# A nanobody against a Weissella IrrE N-terminal-like protein

The starting design is a 113-residue nanobody (VHH) that sits with CDR2 and nearby framework against a largely hydrophobic strand surface of its target, an IrrE N-terminal-like domain-containing protein from Weissella.

Target sequence, possibly one domain of the protein: MIPNNLEEVEALLDMKIYQAGIQLFEDEWESDDPDVAFRTNDDEYLIIMNTNFKTPYTRVHRKAHEFSHTLYSDIQHGEAYHFSPYLRNKDEVVANHGGIKILTEIIYHEMPLEERDWMKFMDVMNLPIEYESIVQECVRTA

Starting nanobody: EVQLVESGGGVVQPGGSLRLSCVASRISVSTSIMAWYRQTPGNQRDWLATIFKGDLKIYADSVKGRFTVSRDNAKNTVYLQMNSLRPEDTALYYCRDDTNDYWGQGTLVTVSS

In silico complex, binder last:
Amino acid sequence: MIPNNLEEVEALLDMKIYQAGIQLFEDEWESDDPDVAFRTNDDEYLIIMNTNFKTPYTRVHRKAHEFSHTLYSDIQHGEAYHFSPYLRNKDEVVANHGGIKILTEIIYHEMPLEERDWMKFMDVMNLPIEYESIVQECVRTA
Amino acid sequence: EVQLVESGGGVVQPGGSLRLSCVASRISVSTSIMAWYRQTPGNQRDWLATIFKGDLKIYADSVKGRFTVSRDNAKNTVYLQMNSLRPEDTALYYCRDDTNDYWGQGTLVTVSS
Repeated sequence: MIPNNLEEVEALLDMKIYQAGIQLFEDEWESDDPDVAFRTNDDEYLIIMNTNFKTPYTRVHRKAHEFSHTLYSDIQHGEAYHFSPYLRNKDEVVANHGGIKILTEIIYHEMPLEERDWMKFMDVMNLPIEYESIVQECVRTA
Repeated sequence: EVQLVESGGGVVQPGGSLRLSCVASRISVSTSIMAWYRQTPGNQRDWLATIFKGDLKIYADSVKGRFTVSRDNAKNTVYLQMNSLRPEDTALYYCRDDTNDYWGQGTLVTVSS
């Protein structure tokens, strides 16, 4: 069962980020600009969560999205990729799908298929209807 | 359009210091991810340092501990303080607005005895 409190899910996500060798920072910007995935010149990645980013999306979804960028996007050396929920950019489509896949694997990988409630996932994560097909697929295949 | 103008380059002895400046127009350095790069003839530009929109600053391993990036929002200027300079630091140094993908024209630094 997915918990209403996402603290445990976020802790497991943070563990995966750490195990991947990725540095995770919080930084408070004057602006509410989105979170960032960044690549240094030693093929190392970091994620910066902007504590002033105002968004309806959950912190755990935002973090999983940036982690997905570090895994699946071709980030150039010294380049920053911002969180974007829109499905217009190829890299953002991949990151959104990859982020949901990571989270559903954390939550459901040991759960029998008939117990997996994709609608509850949508509700707890506060996801808009545009995410339904991605979530259904990721929950089913987790 | 956006202009980034670097200055402060020059000739310095090994072990010396220089402070580069990058004055921006038509953008605010406080709302941009700003970076420094350098280039030697025949090579691609090397990333050196990035200052994010808050106080977070990230450095390439080759300059960590010797170079410091900073900004002065009132002057709309980004700085690169370069200490303990070595001959291999000789290059054309560029300021970049990573958020909007603009580059300056560069300022030359020569480290020679």

Numbering is sequential along each chain and follows no antibody scheme. Nothing here is measured in a laboratory: the structures are computed, and every effect is judged from a prediction of the interface.

In CDR2, Thr50 rests on the target's Phe38, Phe52 on Val36, Phe38 and Ile48, Leu56 on Phe25, Asp27 and Ile48, and Ile58 on Leu46. The binder's Lys53 lies against target Trp29 and forms a salt bridge with Asp33. From the framework, Trp47 covers target Phe38, Thr40, Asn41 and Gly78, while Asp61 sits beside the like-charged Asp42. Each design makes one substitution in the baseline, the best design so far.

## The CDR2 face and the CDR3 edge

As for F52H, the binder ends up with far weaker predicted binding. Phe52 lies among the target's Val36, Phe38 and Ile48, whereas the histidine variant cannot be placed reliably. Histidine keeps a flat ring, but a smaller, more polar one, which probably suits these nonpolar neighbours poorly.

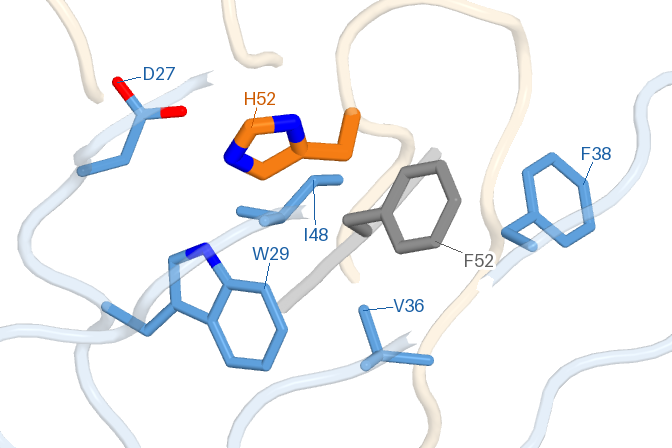
F52H, with the old side chain in gray, the new one in orange, and target residues including Val36, Phe38 and Ile48 in blue. These views use one predicted model apiece and draw its polar contacts as dashes; the text follows the consensus of the predictions, so the two can differ.

With F52N, the binder is predicted to hold the target far less tightly, and its position is again uncertain. Asparagine gives up the ring and brings an amide that would find few hydrogen-bond partners among hydrophobic side chains.

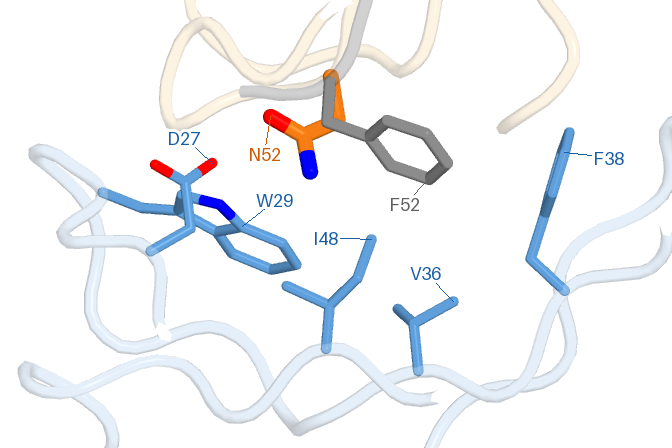
F52N laid onto the baseline pose, near target Val36, Phe38 and Ile48.

Predicted engagement of the target by the L56I variant persists essentially unchanged. Isoleucine meets the same target residues as leucine: Phe25, Asp27 and Ile48. The two side chains match in size and differ in where they branch. Leucine stays in the baseline.

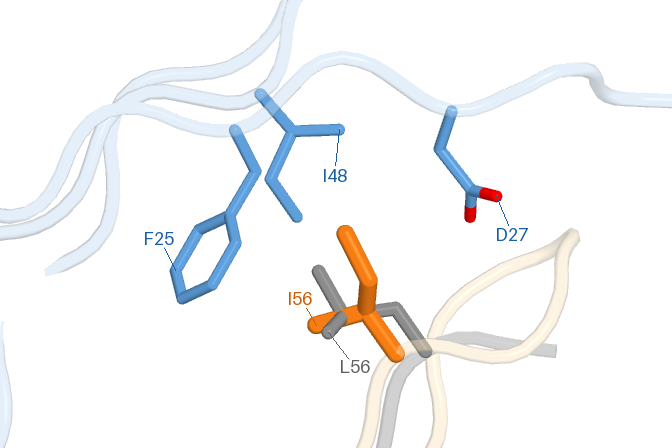
L56I beside target Phe25, Asp27 and Ile48.

As for D98R, modelled binding ends up much worse. Asp98, in CDR3, only grazes the target's Gly78, Glu79 and Ala80. A positive charge near Glu79 might seem attractive, yet the variant has no dependable placement. Arginine may be too long for the space, but the light original contacts do not explain so large a loss.

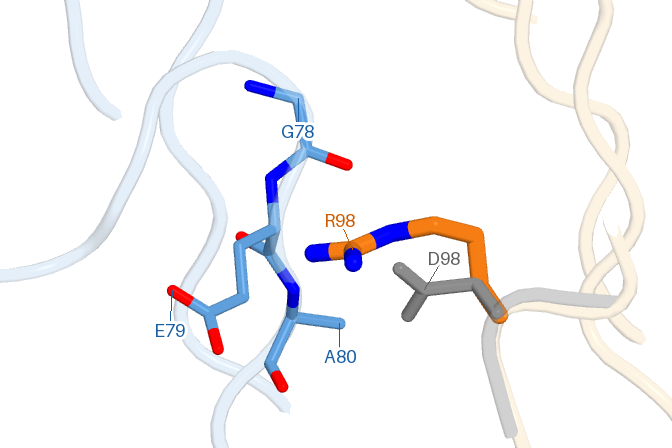
D98R laid onto the baseline pose, near target Gly78, Glu79 and Ala80.

With L56Y, the binder is expected to bind less tightly. Leucine's contacts with target Phe25, Asp27 and Ile48 give way to an uncertain arrangement. Since isoleucine is tolerated here, the likely difficulty is tyrosine's larger, rigid ring or its hydroxyl.

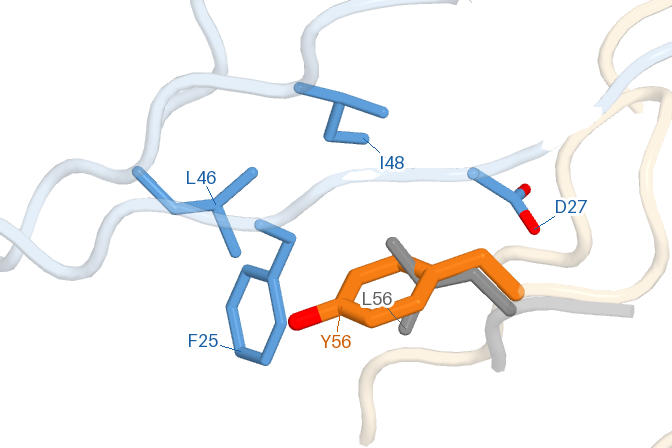
L56Y laid onto the baseline pose, near target Phe25, Asp27, Leu46 and Ile48.

Computed engagement by the G54N variant wanes. Gly54 just brushes the target's Asp27, Glu28 and Trp29, and with asparagine the complex is poorly defined. Glycine takes little room and allows backbone angles that other residues find costly, and either property could matter in this CDR2 turn.

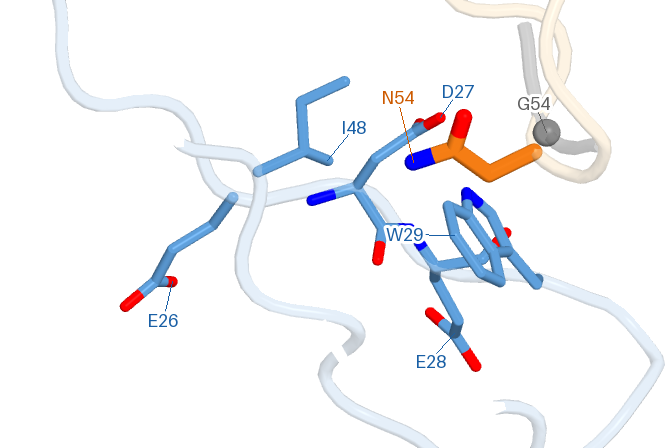
G54N laid onto the baseline pose, near target Asp27, Glu28 and Trp29.

As for F52L, the binder ends up far worse in the prediction, with no trustworthy position on the target. Leucine is nonpolar, so hydrophobicity alone seems insufficient. It probably cannot span target Val36, Phe38 and Ile48 as the broad phenyl ring does.

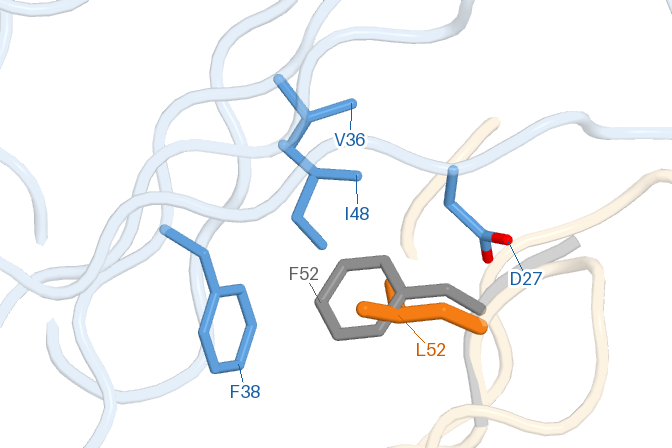
F52L beside target Asp27, Val36, Phe38 and Ile48.

With G54K, predicted binding is much less tight. Lysine could in principle pair with target Asp27 or Glu28, both close to the glycine, but no reliable complex emerges. Any charge attraction seems outweighed by the cost of a side chain here.

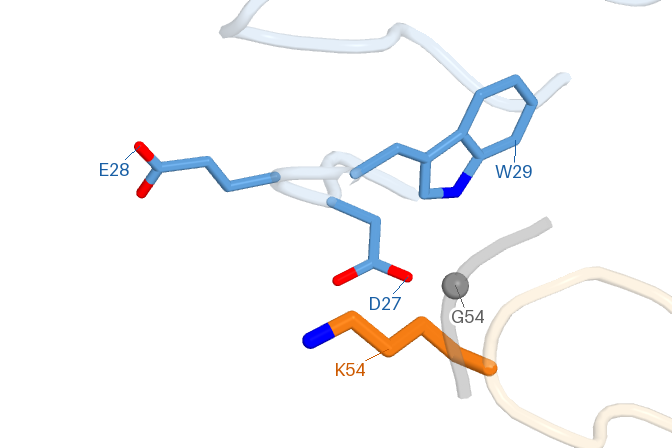
G54K beside target Asp27, Glu28 and Trp29.

Modelled engagement by the G54D variant falls sharply, and its placement is unresolved. Repulsion from target Asp27 and Glu28 may contribute. However, neutral, positive and negative replacements all lose ground, which points to the loss of glycine itself as the shared cause.

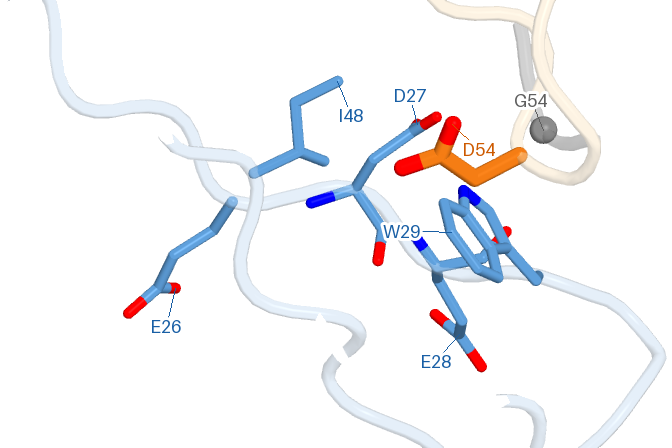
G54D laid onto the baseline pose, near target Asp27, Glu28 and Trp29.

## CDR1 and the hydrophobic patch

As for I33L, the binder ends up with weaker predicted binding. Ile33, in CDR1, makes only glancing contact with target Val36, Ala80 and His82, and the leucine variant cannot be positioned with confidence. Such light contacts do not account for the loss.

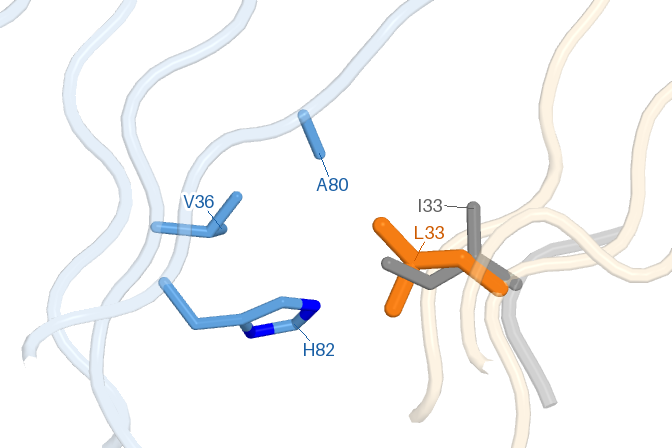
I33L beside target Val36, Ala80 and His82.

With T31S, the binder is predicted to bind about as tightly as before. Threonine and serine both skim the target's Asp33. The hydroxyl survives, and the missing methyl group apparently contributes little in this baseline, which keeps threonine.

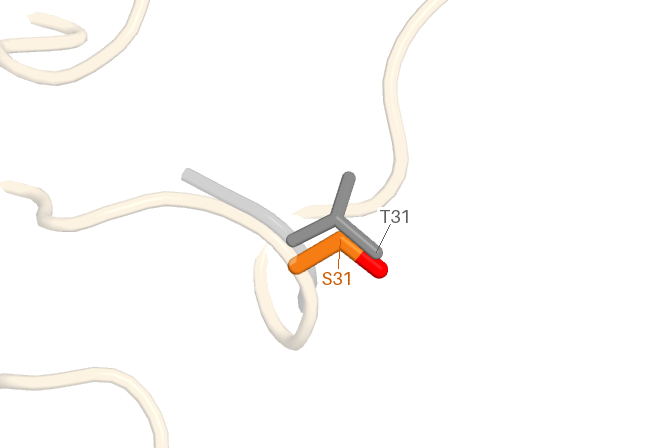
T31S, with no target residue close enough to be drawn.

Computed engagement by the F52I variant drops steeply, leaving no credible arrangement in place of the contacts with target Val36, Phe38 and Ile48. Polar and aliphatic replacements fare alike, suggesting that this patch needs a side chain both broad and nonpolar.

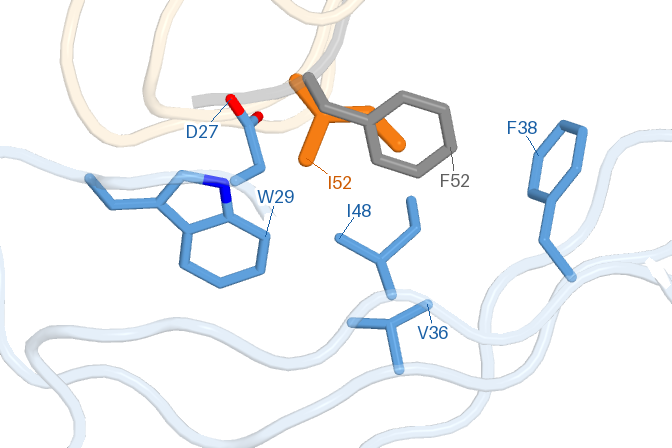
F52I laid onto the baseline pose, near target Val36, Phe38 and Ile48.

## Along the CDR2 hairpin

As for I58P, the binder ends up with better predicted binding. Ile58 meets only the target's Leu46, while proline keeps that contact and adds Phe38 and Thr40. Its compact ring may let the binder settle closer to the strands, and it also restricts the backbone. Pro58 joins the baseline.

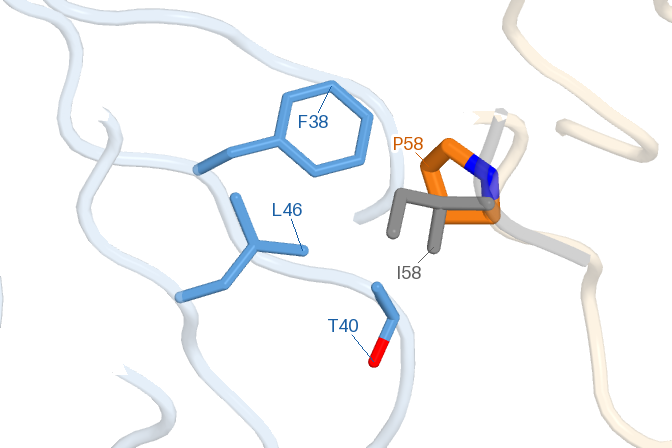
I58P beside target Phe38, Thr40 and Leu46.

With L56I, now made alongside Pro58, the binder is predicted to bind more tightly. In this baseline leucine reaches only target Phe25 and Ile48. Isoleucine adds Asp27, and the backbone of binder Tyr59 gains a hydrogen bond to target Asn41. The same substitution was neutral earlier, so its value seems to depend on how Pro58 seats the hairpin. Ile56 is carried forward.

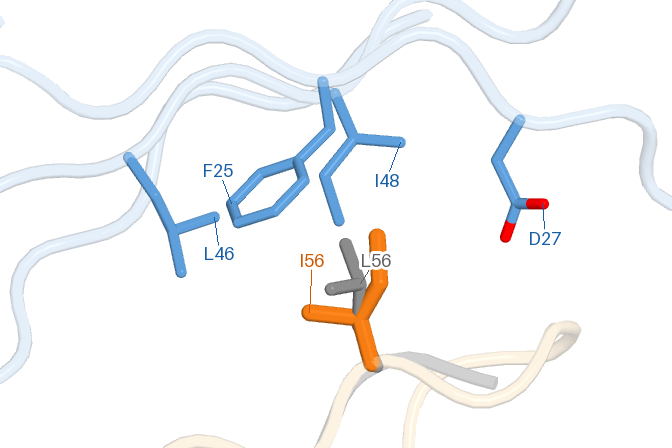
L56I beside target Phe25, Asp27, Leu46 and Ile48.

Modelled engagement by the K53P variant intensifies. Lys53 lies against target Trp29, hydrogen-bonds to Ser31 and forms a salt bridge with Asp33; proline retains only the Trp29 contact. Elsewhere, binder Ser30 gains a hydrogen bond to target Glu30, Thr31 settles against that same glutamate, and Phe52 reaches Trp29. A stiffer turn and a closer fit to this target loop plausibly outweigh the lost polar bonds. Pro53 enters the baseline.

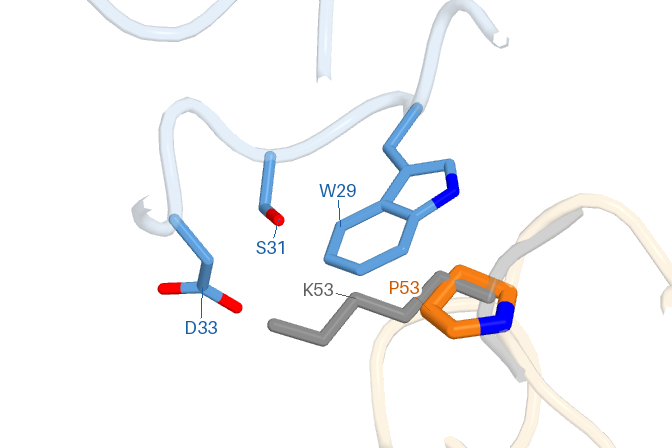
K53P beside target Trp29, Ser31 and Asp33.

## Around the target's Phe38

As for D98L, predicted binding ends up about the same. Aspartate grazes target Gly78 and Ala80, and leucine extends that light touch to Phe38 and Glu79. Binder Tyr37 gains a hydrogen bond to the backbone of target Gly78, and Arg96 a salt bridge with Glu79, without net benefit. A negative charge therefore seems dispensable here, although arginine fared badly in the starting design. Asp98 stays.

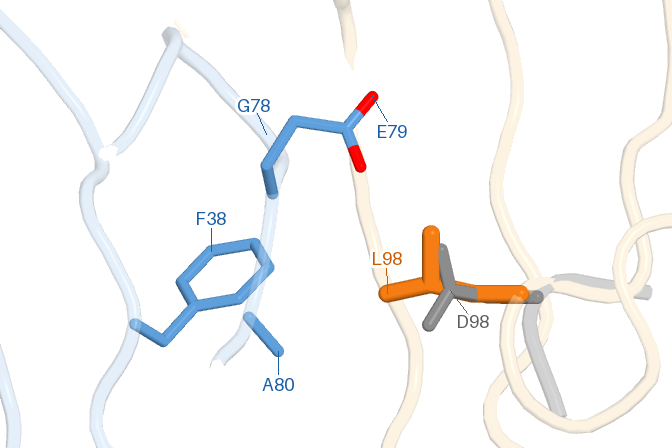
D98L beside target Phe38, Gly78, Glu79 and Ala80.

With P58Y, the binder is expected to bind far less tightly. Tyrosine keeps proline's contacts with target Thr40 and Leu46 and hydrogen-bonds to Gln23, but loses Phe38. Binder Phe52 also parts from target Trp29 and Leu46, and Ile56 from Phe25. The bulky ring probably props the hairpin away, at a cost one hydrogen bond cannot repay. Pro58 remains.

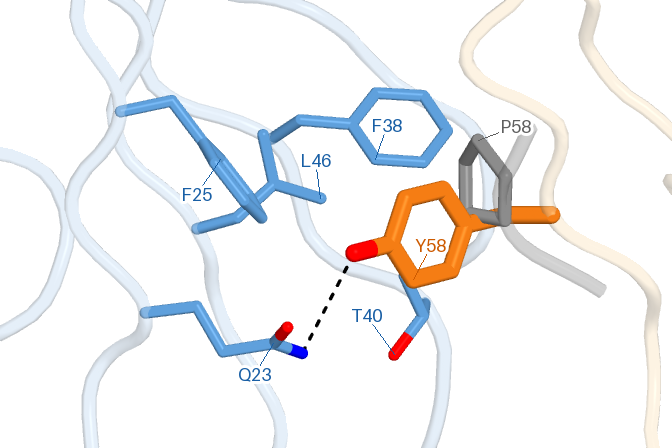
P58Y beside target Gln23, Phe38, Thr40 and Leu46.

Computed engagement by the I33M variant holds roughly steady. Isoleucine now only skims target His82, while methionine lies against Phe38 and Ala80. Its flexible chain may adapt more readily than leucine did, though the baselines differ. The added contact brings no clear gain, and Ile33 is kept.

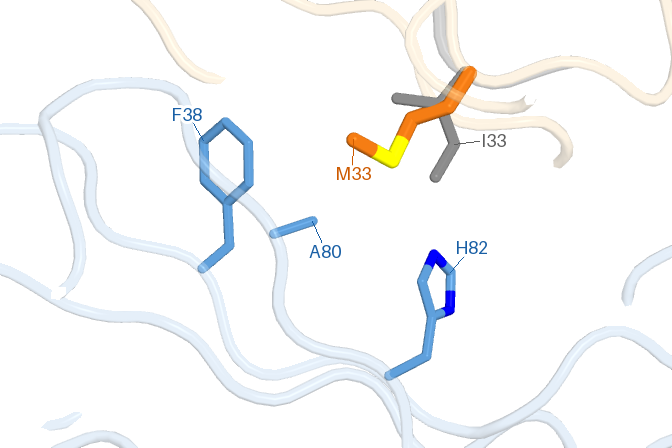
I33M beside target Phe38, Ala80 and His82.

## The whole interface

The best design carries I58P, L56I and K53P, all in CDR2. It is predicted to bind far better than the starting design, and its interface is modelled with confidence.

Final nanobody: EVQLVESGGGVVQPGGSLRLSCVASRISVSTSIMAWYRQTPGNQRDWLATIFPGDIKPYADSVKGRFTVSRDNAKNTVYLQMNSLRPEDTALYYCRDDTNDYWGQGTLVTVSS

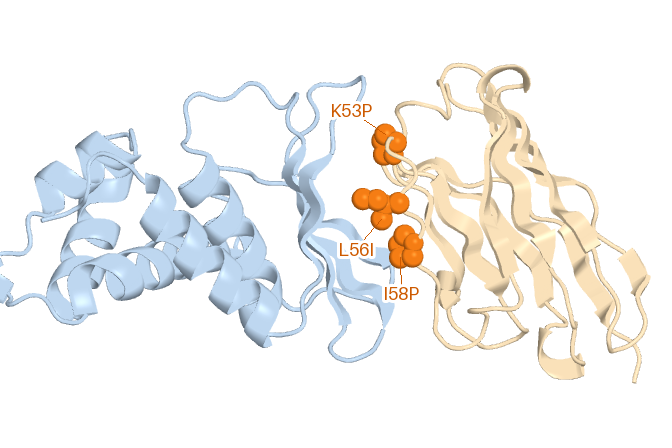
The final complex, with the target in pale blue, the binder in pale orange, and side chains that differ from the start as orange spheres.

The predictions favor a close, nonpolar fit over the target's strands. Binder Phe52 is central, touching Trp29, Val36, Phe38, Leu46 and Ile48, and no tested replacement matches its broad hydrophobic ring. Trp47 and Thr50 also cover target Phe38, though neither is varied. Around them, the preferred side chains are compact: proline at 58 against target Phe38, Thr40 and Leu46, isoleucine at 56 against Phe25 and Ile48 once Pro58 is present, proline at 53 against Trp29, and glycine at 54.

Hydrogen bonds line the rim, from binder Ser30 to target Glu30 and from Tyr59 and Asp61 to Asn41, although Asp61 lies near the target's like-charged Glu44. Binder positions 31, 33 and 98 accept some changes without predicted gain.

The predictions argue against smaller or polar residues at 52, side chains at 54, tyrosine at 56 or 58, leucine at 33 and arginine at 98. Although the target is acidic around this site, neither added positive charge helps and the salt bridge from position 53 proves expendable, so the computed preference is for shape and close packing ahead of charge pairing.